# Reading a minibinder's interface with Gll1458

The starting design was an 85-residue minibinder that lay across a strand and a helix of Gll1458, a protein from Gloeobacterales. Nothing was tested at the bench: all structures and effects on binding are model predictions.

Target (possibly a single domain of the protein): MQNWTCRPALRRPGECCVSDASAYAESEIVLPIRPNDYDYAAYLNNAVYVEFLEAGRMDWAERNRLDLFQSTFAPAVVRLELDYLRAFIRGRDPAMATVRTRLTELKLARLIFDQTLANAKGELCARAVVHVVMLNLEINKAVAASEALQRIRLPV

Starting binder: GEEYESALFLRFKEDGKIIGRRIVRVKDDGKPVLNRILDPSDPKDRKLIERAVRRAKEAFAKKNGIDPSDLTVDARPMLVRPRKN

Predicted starting complex, target first:
Amino acid sequence: MQNWTCRPALRRPGECCVSDASAYAESEIVLPIRPNDYDYAAYLNNAVYVEFLEAGRMDWAERNRLDLFQSTFAPAVVRLELDYLRAFIRGRDPAMATVRTRLTELKLARLIFDQTLANAKGELCARAVVHVVMLNLEINKAVAASEALQRIRLPV
Amino acid sequence: GEEYESALFLRFKEDGKIIGRRIVRVKDDGKPVLNRILDPSDPKDRKLIERAVRRAKEAFAKKNGIDPSDLTVDARPMLVRPRKN
Repeated sequence: MQNWTCRPALRRPGECCVSDASAYAESEIVLPIRPNDYDYAAYLNNAVYVEFLEAGRMDWAERNRLDLFQSTFAPAVVRLELDYLRAFIRGRDPAMATVRTRLTELKLARLIFDQTLANAKGELCARAVVHVVMLNLEINKAVAASEALQRIRLPV
Repeated sequence: GEEYESALFLRFKEDGKIIGRRIVRVKDDGKPVLNRILDPSDPKDRKLIERAVRRAKEAFAKKNGIDPSDLTVDARPMLVRPRKN
């Protein structure tokens, strides 16, 4: 039975236990939909959803004080599960989307995110589960997810 | 919270390849811009965007040992939540 996310003897004041997904705050952004983001049928282009999800994860990192400016570690998406639940239609819907991002699992090699897109009325338009690995670019290999997050975390 | 800060999602490119990404919160005269998505077609907003992009480009270039003239930056305006204490 293990009921704690960090060992008490190793934790200092102000130190966050990066090995537990619940230690990371969820994030929220609002993005405009630009005219070129719609397809011929006036629906938001399916590929643009993925761009919005990426922006959401980048904001999640910024909110959690993770330095993605450094050149050693890079996130790489290895799996994307995306449900298209309700279209964004030009002229029917305001040209904006809200992206919410939450880290739900921190496995040995993977960060697993739950992300949603909502329209201006707050209606759920898409849901995604996104699997990310942290690559060490100097050796071109995935590294332990918690270790990578600890190394890129900005000090308090 | 119902308040948002105006921000930019930046993608830094060298020779057409994305080599970095960053979120920057936009300030006007030292204060956060709030509750509006910056519009590049508006001259005042365009100046704010251009200043923020220039500063972020120079910082990224310096940190990574890159000549700023070799970088291009794609910027997408957005709204983000204020940081928590």

The binder's third strand paired with the target's edge strand through a backbone hydrogen bond from binder Leu79 to target Val30. Its first two strands covered the target helix running from Glu51 to Arg63, while its own helix reached target Phe69. Each trial made substitutions in the running best, initially this design.

## The helix face and edge strand

Trial 1 combined I23E and R76A, and the variant was predicted to be a much weaker binder than the running best. No reliable pose emerged. Binder Ile23, on the second strand, had rested against target Met58 and Asp59, so glutamate may have brought like charges together. Alanine also removed the long third-strand side chain that had reached target Leu31, Pro32, Arg34, Asp37 and Phe52.

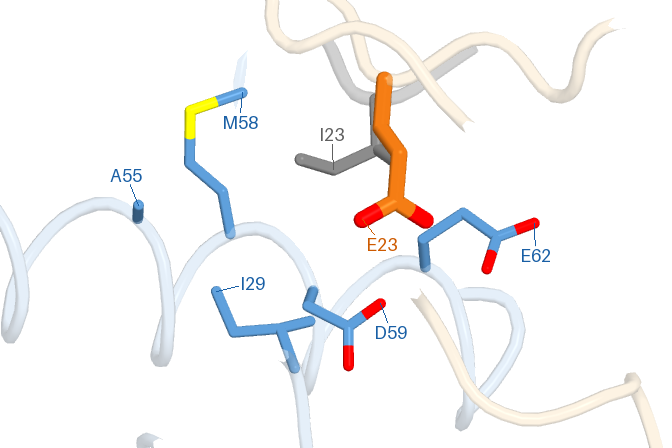
I23E near target Met58, Asp59 and Glu62, with the old side chain gray, the new one orange and target residues blue. Only one of the repeated predictions is pictured each time, with dashes for its possible hydrogen bonds; some don't hold up in repeat predictions, and the text doesn't count them.

Trial 2 made Y4N and R83Y, which were expected to bind far less tightly. Of these two binder loop residues, Tyr4 had hydrogen-bonded to target Glu28 and leaned on Val30, and Arg83 had formed a salt bridge with target Glu62. The variant could not be placed with confidence, but shorter reach and lost charge are both plausible causes.

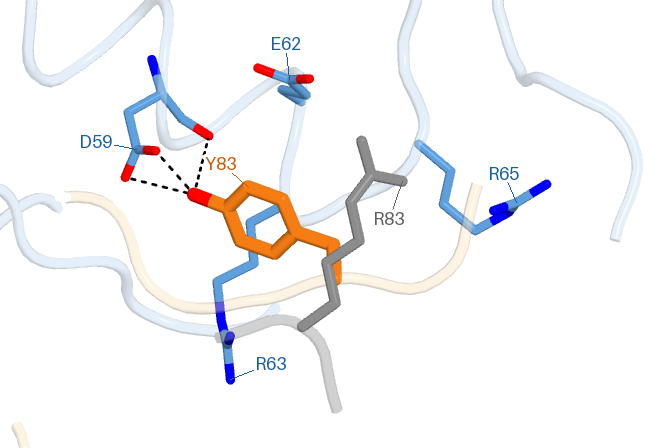
R83Y beside target Asp59, Glu62, Arg63 and Arg65.

For trial 3, with F12Y, R76A and M78H, the computed change in binding was a large decrease. Binder Phe12 had only grazed target Phe69, and tyrosine made no lasting contact. His78 still lay against target Ile29 and Leu31, as methionine had. Ala76 lost all of arginine's contacts, and binder Phe9 slipped off target Ala55. Position 76 is the natural suspect, though it was not changed alone.

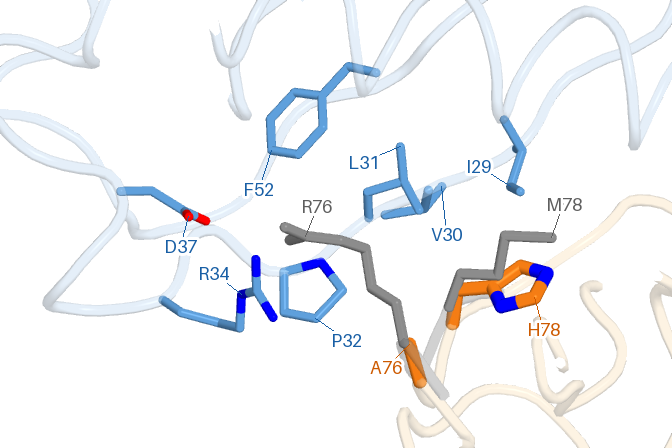
R76A and M78H beside target Ile29, Leu31, Pro32, Arg34, Asp37 and Phe52.

In trial 4, I23L and V80L seemed, in the model, to hurt binding badly. Binder Leu23 still touched target Met58 and Asp59, while Leu80 kept valine's contact with target Ile29 and added Asp59. Farther away, binder Tyr4 lost its packing on Glu28 and Val30, and binder Phe60 left Phe69. Both substitutions removed beta-branched residues, which suit strands, but the local contacts do not explain the drop.

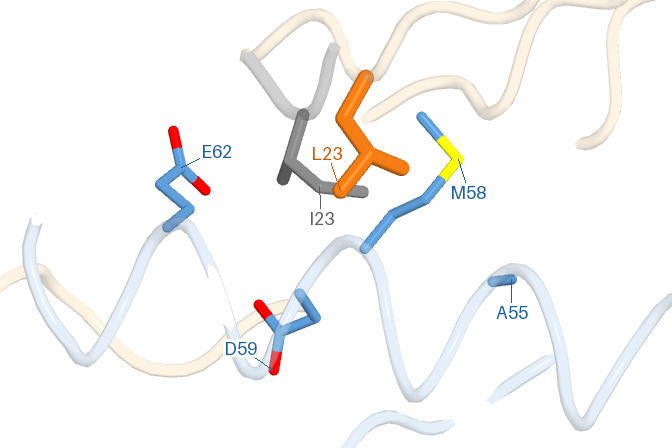
I23L facing target Ala55, Met58, Asp59 and Glu62.

## The rim of the interface

Trial 5 introduced K63R, R81F and R83Q, and was predicted to weaken binding sharply. There was no dependable pose. Lys63, in the binder's helix, had paired with target Asp67 and touched Phe69 and Gln70, while binder Arg81 and Arg83 had paired with target Glu28 and Glu62. K63R preserved its charge, but the other substitutions removed two positive charges facing acids, which may have been costly.

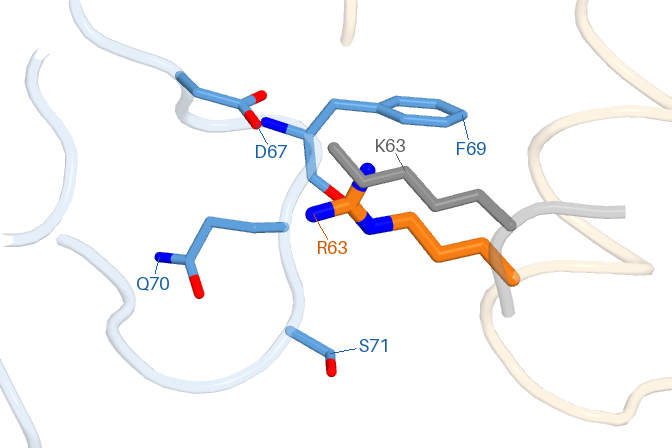
K63R near target Asp67, Phe69, Gln70 and Ser71.

With Y4E and R25E in trial 6, the modelled association was strongly disfavored relative to the running best, and no convincing complex formed. Binder Tyr4 had hydrogen-bonded to target Glu28, and binder Arg25 had formed a salt bridge with target Glu62. Each substitution put an acid opposite an acid, so repulsion is a reasonable inference.

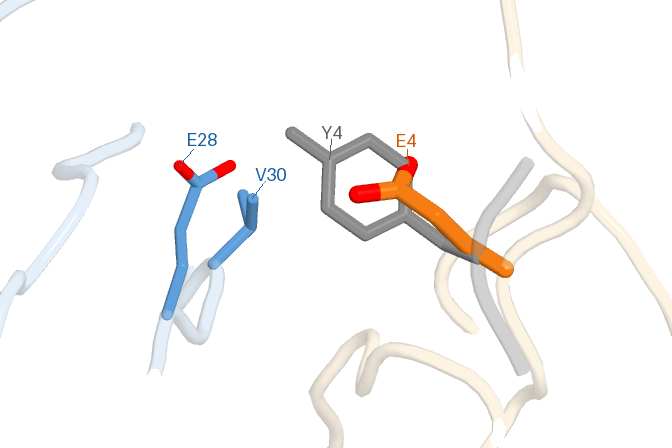
Y4E next to target Glu28 and Val30.

Trial 7 tried F12K, A59V and F60V, giving what was predicted to be a far weaker binder. Binder Phe60 had packed against target Phe69, which binder Phe12 and Ala59 only brushed. The variant had no trustworthy pose. Such light contacts hardly explain that, although removing two aromatic rings might have disturbed the binder's own core.

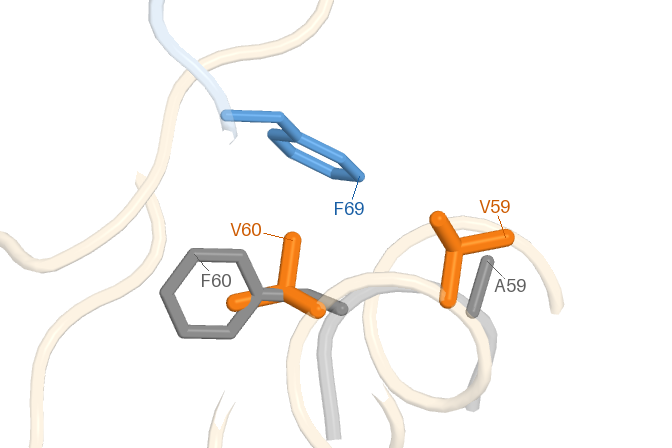
F60V and A59V near target Phe69, with the variant laid onto the earlier design's pose.

## The binder's sheet and neighboring loops

Trial 8 paired I23Y with I37M, and the model said this variant should bind more tightly than the running best. Binder Tyr23 gave up isoleucine's contact with target Met58, but hydrogen-bonded to Asp59 and packed against it and Glu62. A ring tipped with a hydroxyl plausibly suits that acidic stretch.

In a binder loop, Met37 extended isoleucine's contact with target Pro32 to Val30 and Leu31. Binder Pro77 also settled onto Pro32, while binder Phe60 and Lys84 lost their packing on target Phe69 and Arg63. Neither substitution can claim the gain alone, and both were carried forward.

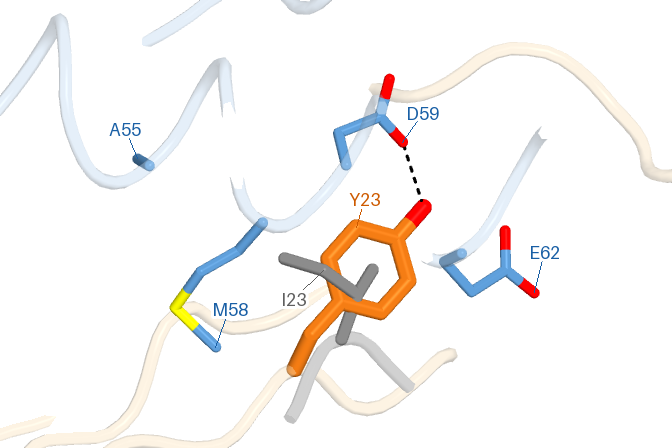
I23Y beside target Ala55, Met58, Asp59 and Glu62.

For trial 9, with R11H, R21Y and L79F, the predicted change was a decrease in binding. On the binder's first strand, Arg11 had formed a salt bridge with target Glu51, whereas histidine only skimmed Glu54. Tyr21 kept arginine's packing on target Glu54 and Met58 but exchanged the Glu54 salt bridge for a hydrogen bond. Phe79 retained leucine's contacts with target Val30, and binder Met37 left Leu31. Reduced charge pairing may account for the decline.

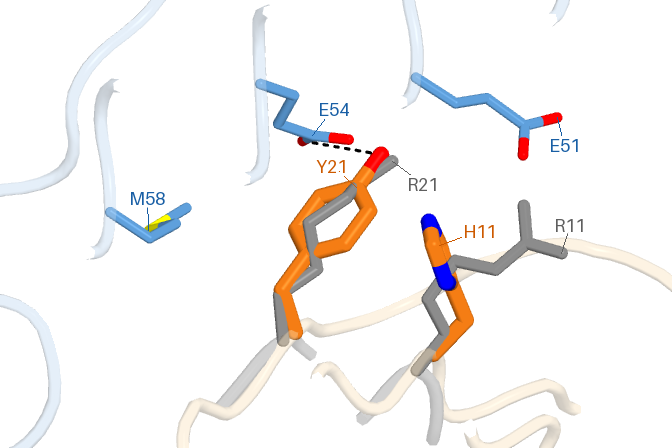
R21Y and R11H facing target Glu51, Glu54 and Met58.

Trial 10 brought F9N, R21K and R22L, which appeared to hurt computed binding. Binder Phe9 had covered target Glu54, Ala55 and Met58, but asparagine reached only Met58. Lys21 preserved the Glu54 salt bridge and picked up target Phe69, which position 22 abandoned on becoming leucine. Binder Arg11 and Arg76 also lost their salt bridges to target Glu51.

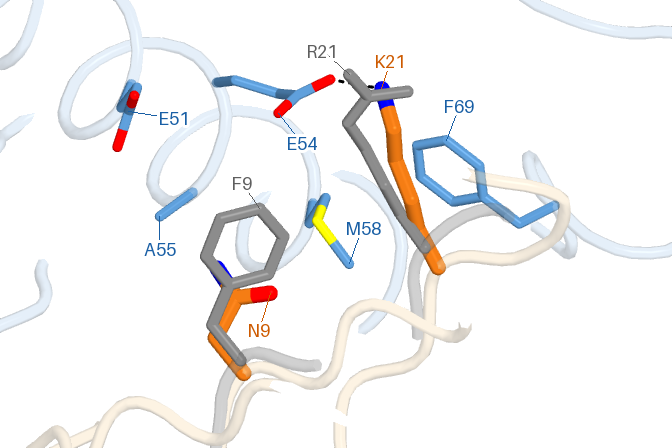
R21K and F9N near target Glu51, Glu54, Ala55, Met58 and Phe69.

Trial 11 made F9M alone, and it was predicted to weaken binding. Like asparagine, methionine touched only target Met58. Binder Arg21 gained target Phe69, but binder Arg11 lost its bridge to Glu51 and binder Arg76 came off Phe52. This suggests that being hydrophobic was not enough at position 9, and that the broad, rigid ring helped seat the sheet on the helix.

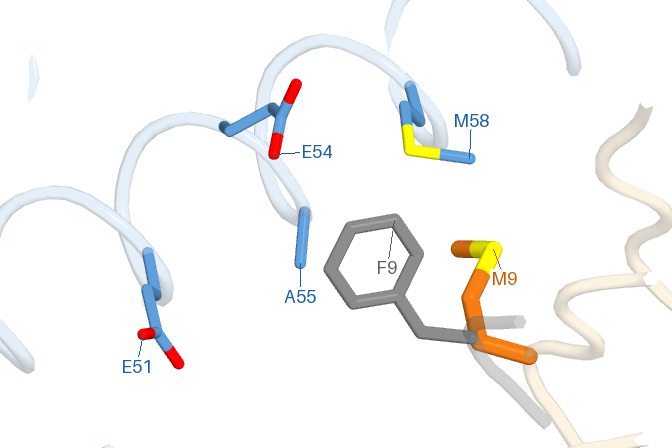
F9M against target Glu51, Glu54, Ala55 and Met58.

## Along the target's edge strand

With Y4R in trial 12, the computed association was favored over the running best. Binder Arg4 replaced tyrosine's hydrogen bond to target Glu28 with a salt bridge. Positions 4 and 79 both lost their packing on target Val30, so the charge pair apparently outweighed that loss. This reading also fits the earlier asparagine and glutamate variants, neither of which offered a positive charge here. Y4R joined the running best.

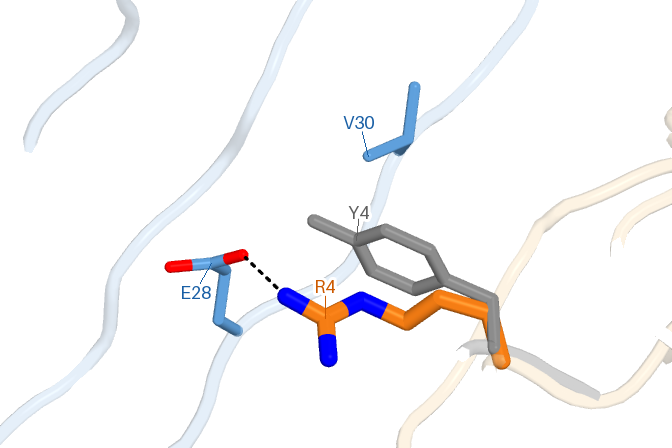
Y4R beside target Glu28 and Val30.

Trial 13 combined R11N and L79Y, and was modelled as a much weaker binder. Binder Asn11 hydrogen-bonded to target Glu51 in place of arginine's salt bridge and packing. Tyr79 kept the backbone bond to target Val30 and added packing there. Elsewhere, binder Phe9 shifted from target Glu54 to Glu51, binder Met37 left Leu31, and binder Arg81 lost its bridge to Glu28. These scattered losses suggest a less well seated sheet.

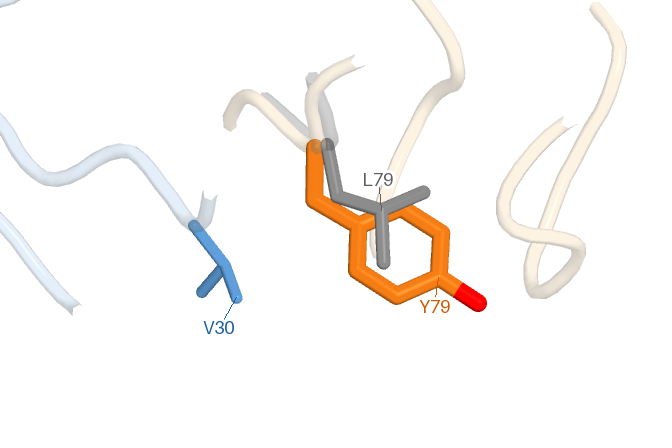
L79Y next to target Val30.

Trial 14 made A75V and R81Q, a variant expected to bind about as well as the running best. Binder position 75 hydrogen-bonded to target Arg34 through its backbone either way. Binder Arg81 had paired with target Glu28 but also sat near the like-charged Arg63. Glutamine hydrogen-bonded to both Arg63 and the Glu28 backbone, perhaps an even trade. Neither substitution was kept from this trial.

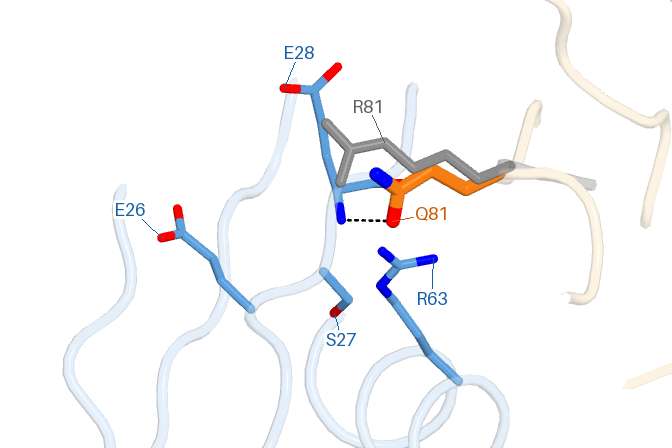
R81Q among target Glu26, Ser27, Glu28 and Arg63.

## Around target Arg34 and Glu54

For trial 15, with F60Y, R76Q and R81Q, the predicted change was an increase in binding. Binder position 60 had no persistent target contact before or after, and Gln81 behaved as in trial 14. Gln76 gave up arginine's salt bridges to target Asp37 and Glu51 and its packing on Phe52. It kept Leu31 and the Pro32 backbone bond, and replaced a close like-charge approach to Arg34 with a hydrogen bond.

Binder Arg11 moved its salt bridge from target Glu51 to Glu54, and binder Asp74 no longer crowded Glu51. Relief of repulsion is a plausible reason for the gain, though R76Q was never isolated. All three substitutions were carried forward.

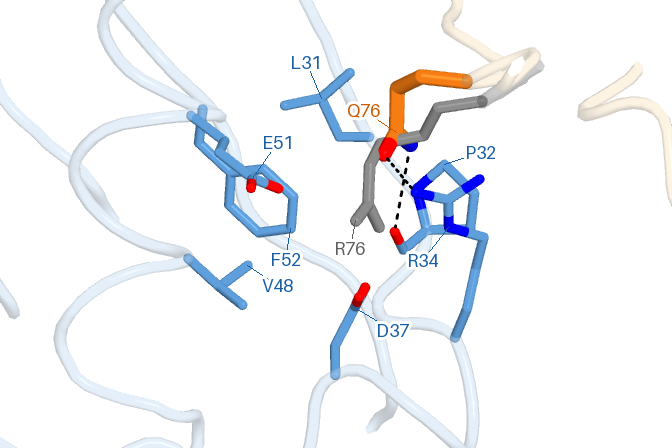
R76Q near target Leu31, Pro32, Arg34, Asp37, Glu51 and Phe52.

In trial 16, R11D and Q76L seemed to hurt modelled binding severely. Binder Asp11 left target Glu51 and Glu54 to pair with Arg34, while Leu76 touched Pro32 and Arg34 without glutamine's hydrogen bonds. Binder Pro82 and Lys84 gained contacts with target Arg63, but binder Phe9 and Arg21 lost packing on the helix. The new salt bridge apparently did not compensate.

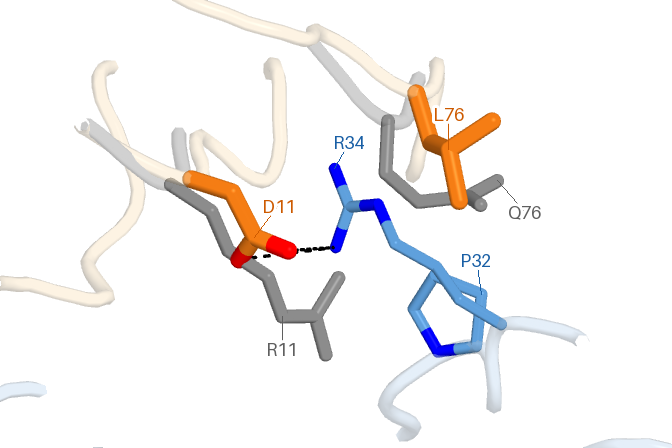
Q76L and R11D near target Pro32 and Arg34, with the old binder laid onto the new pose.

Trial 17 introduced R11F, R21K and V80M, and was predicted to weaken binding greatly, leaving no credible pose. Binder Arg11 and Arg21 had both paired with target Glu54, and binder Val80 had rested on target Ile29. Lysine had preserved its bridge in trial 10, so the lost charge at 11 or extra bulk at 80 seem likelier causes.

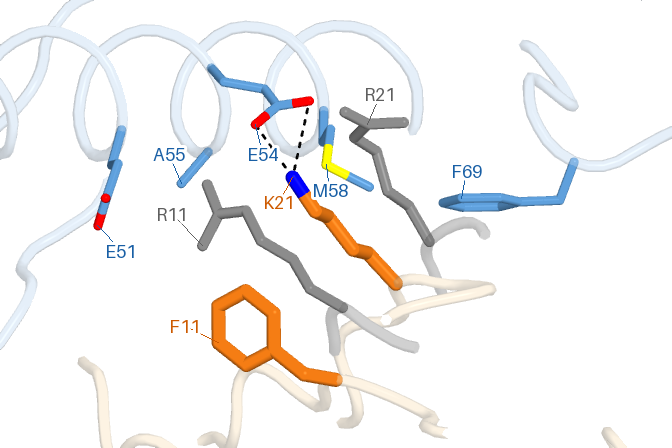
R21K and R11F near target Glu51, Glu54, Ala55, Met58 and Phe69.

With F9S, R21L and Q76L in trial 18, the computed association was heavily disfavored, and the model could not settle on a pose. The substitutions removed the binder's ring over target Ala55 and Met58, its position 21 charge opposite Glu54, and its side-chain hydrogen bonding to Pro32 and Arg34. Any of these could have contributed.

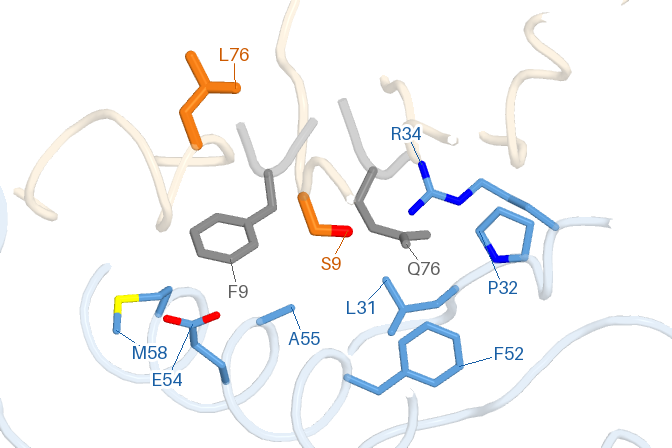
Q76L and F9S near target Pro32, Arg34, Ala55 and Met58, with the variant laid onto the earlier design's pose.

## What the target wants

The best design came from trial 15 and carried Y4R, I23Y, I37M, F60Y, R76Q and R81Q. It was predicted to bind far better than the start, with a confidently modelled interface.

Final binder: GEERESALFLRFKEDGKIIGRRYVRVKDDGKPVLNRMLDPSDPKDRKLIERAVRRAKEAYAKKNGIDPSDLTVDAQPMLVQPRKN

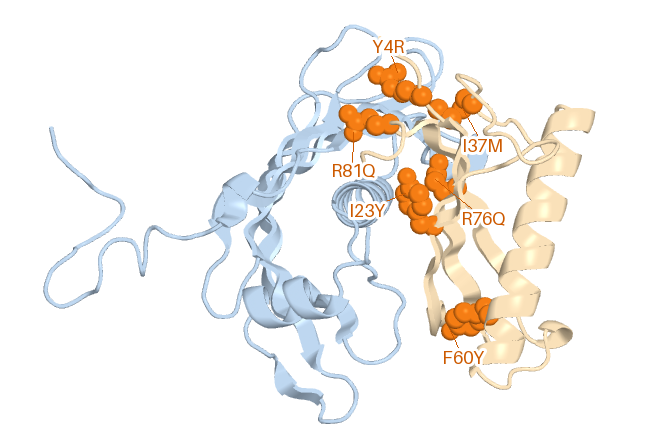
The whole final complex, with the target pale blue, the binder pale orange and side chains that differ from the start as orange spheres.

The predictions favor a binder that pairs its backbone with target Val30 through position 79, with nonpolar side chains at 37, 78 and 80 covering target Ile29 to Pro32. On the target helix, they favor phenylalanine at binder position 9 over Ala55 and Met58, and tyrosine at 23 against Asp59 and Glu62.

They also favor positive charges facing the target's acids: binder Arg4 at Glu28, Arg11 and Arg21 at Glu54, and Arg25 and Arg83 at Glu62. Where target Arg34 and Arg63 lie close, glutamine at binder positions 76 and 81 appears to fit.

The predictions argue against acids opposite the target's acids, replacing the ring at 9, removing the positive charge at 11, and putting alanine or leucine at 76. Only Y4R and F9M were tried alone, so the remaining preferences are inferred from combinations.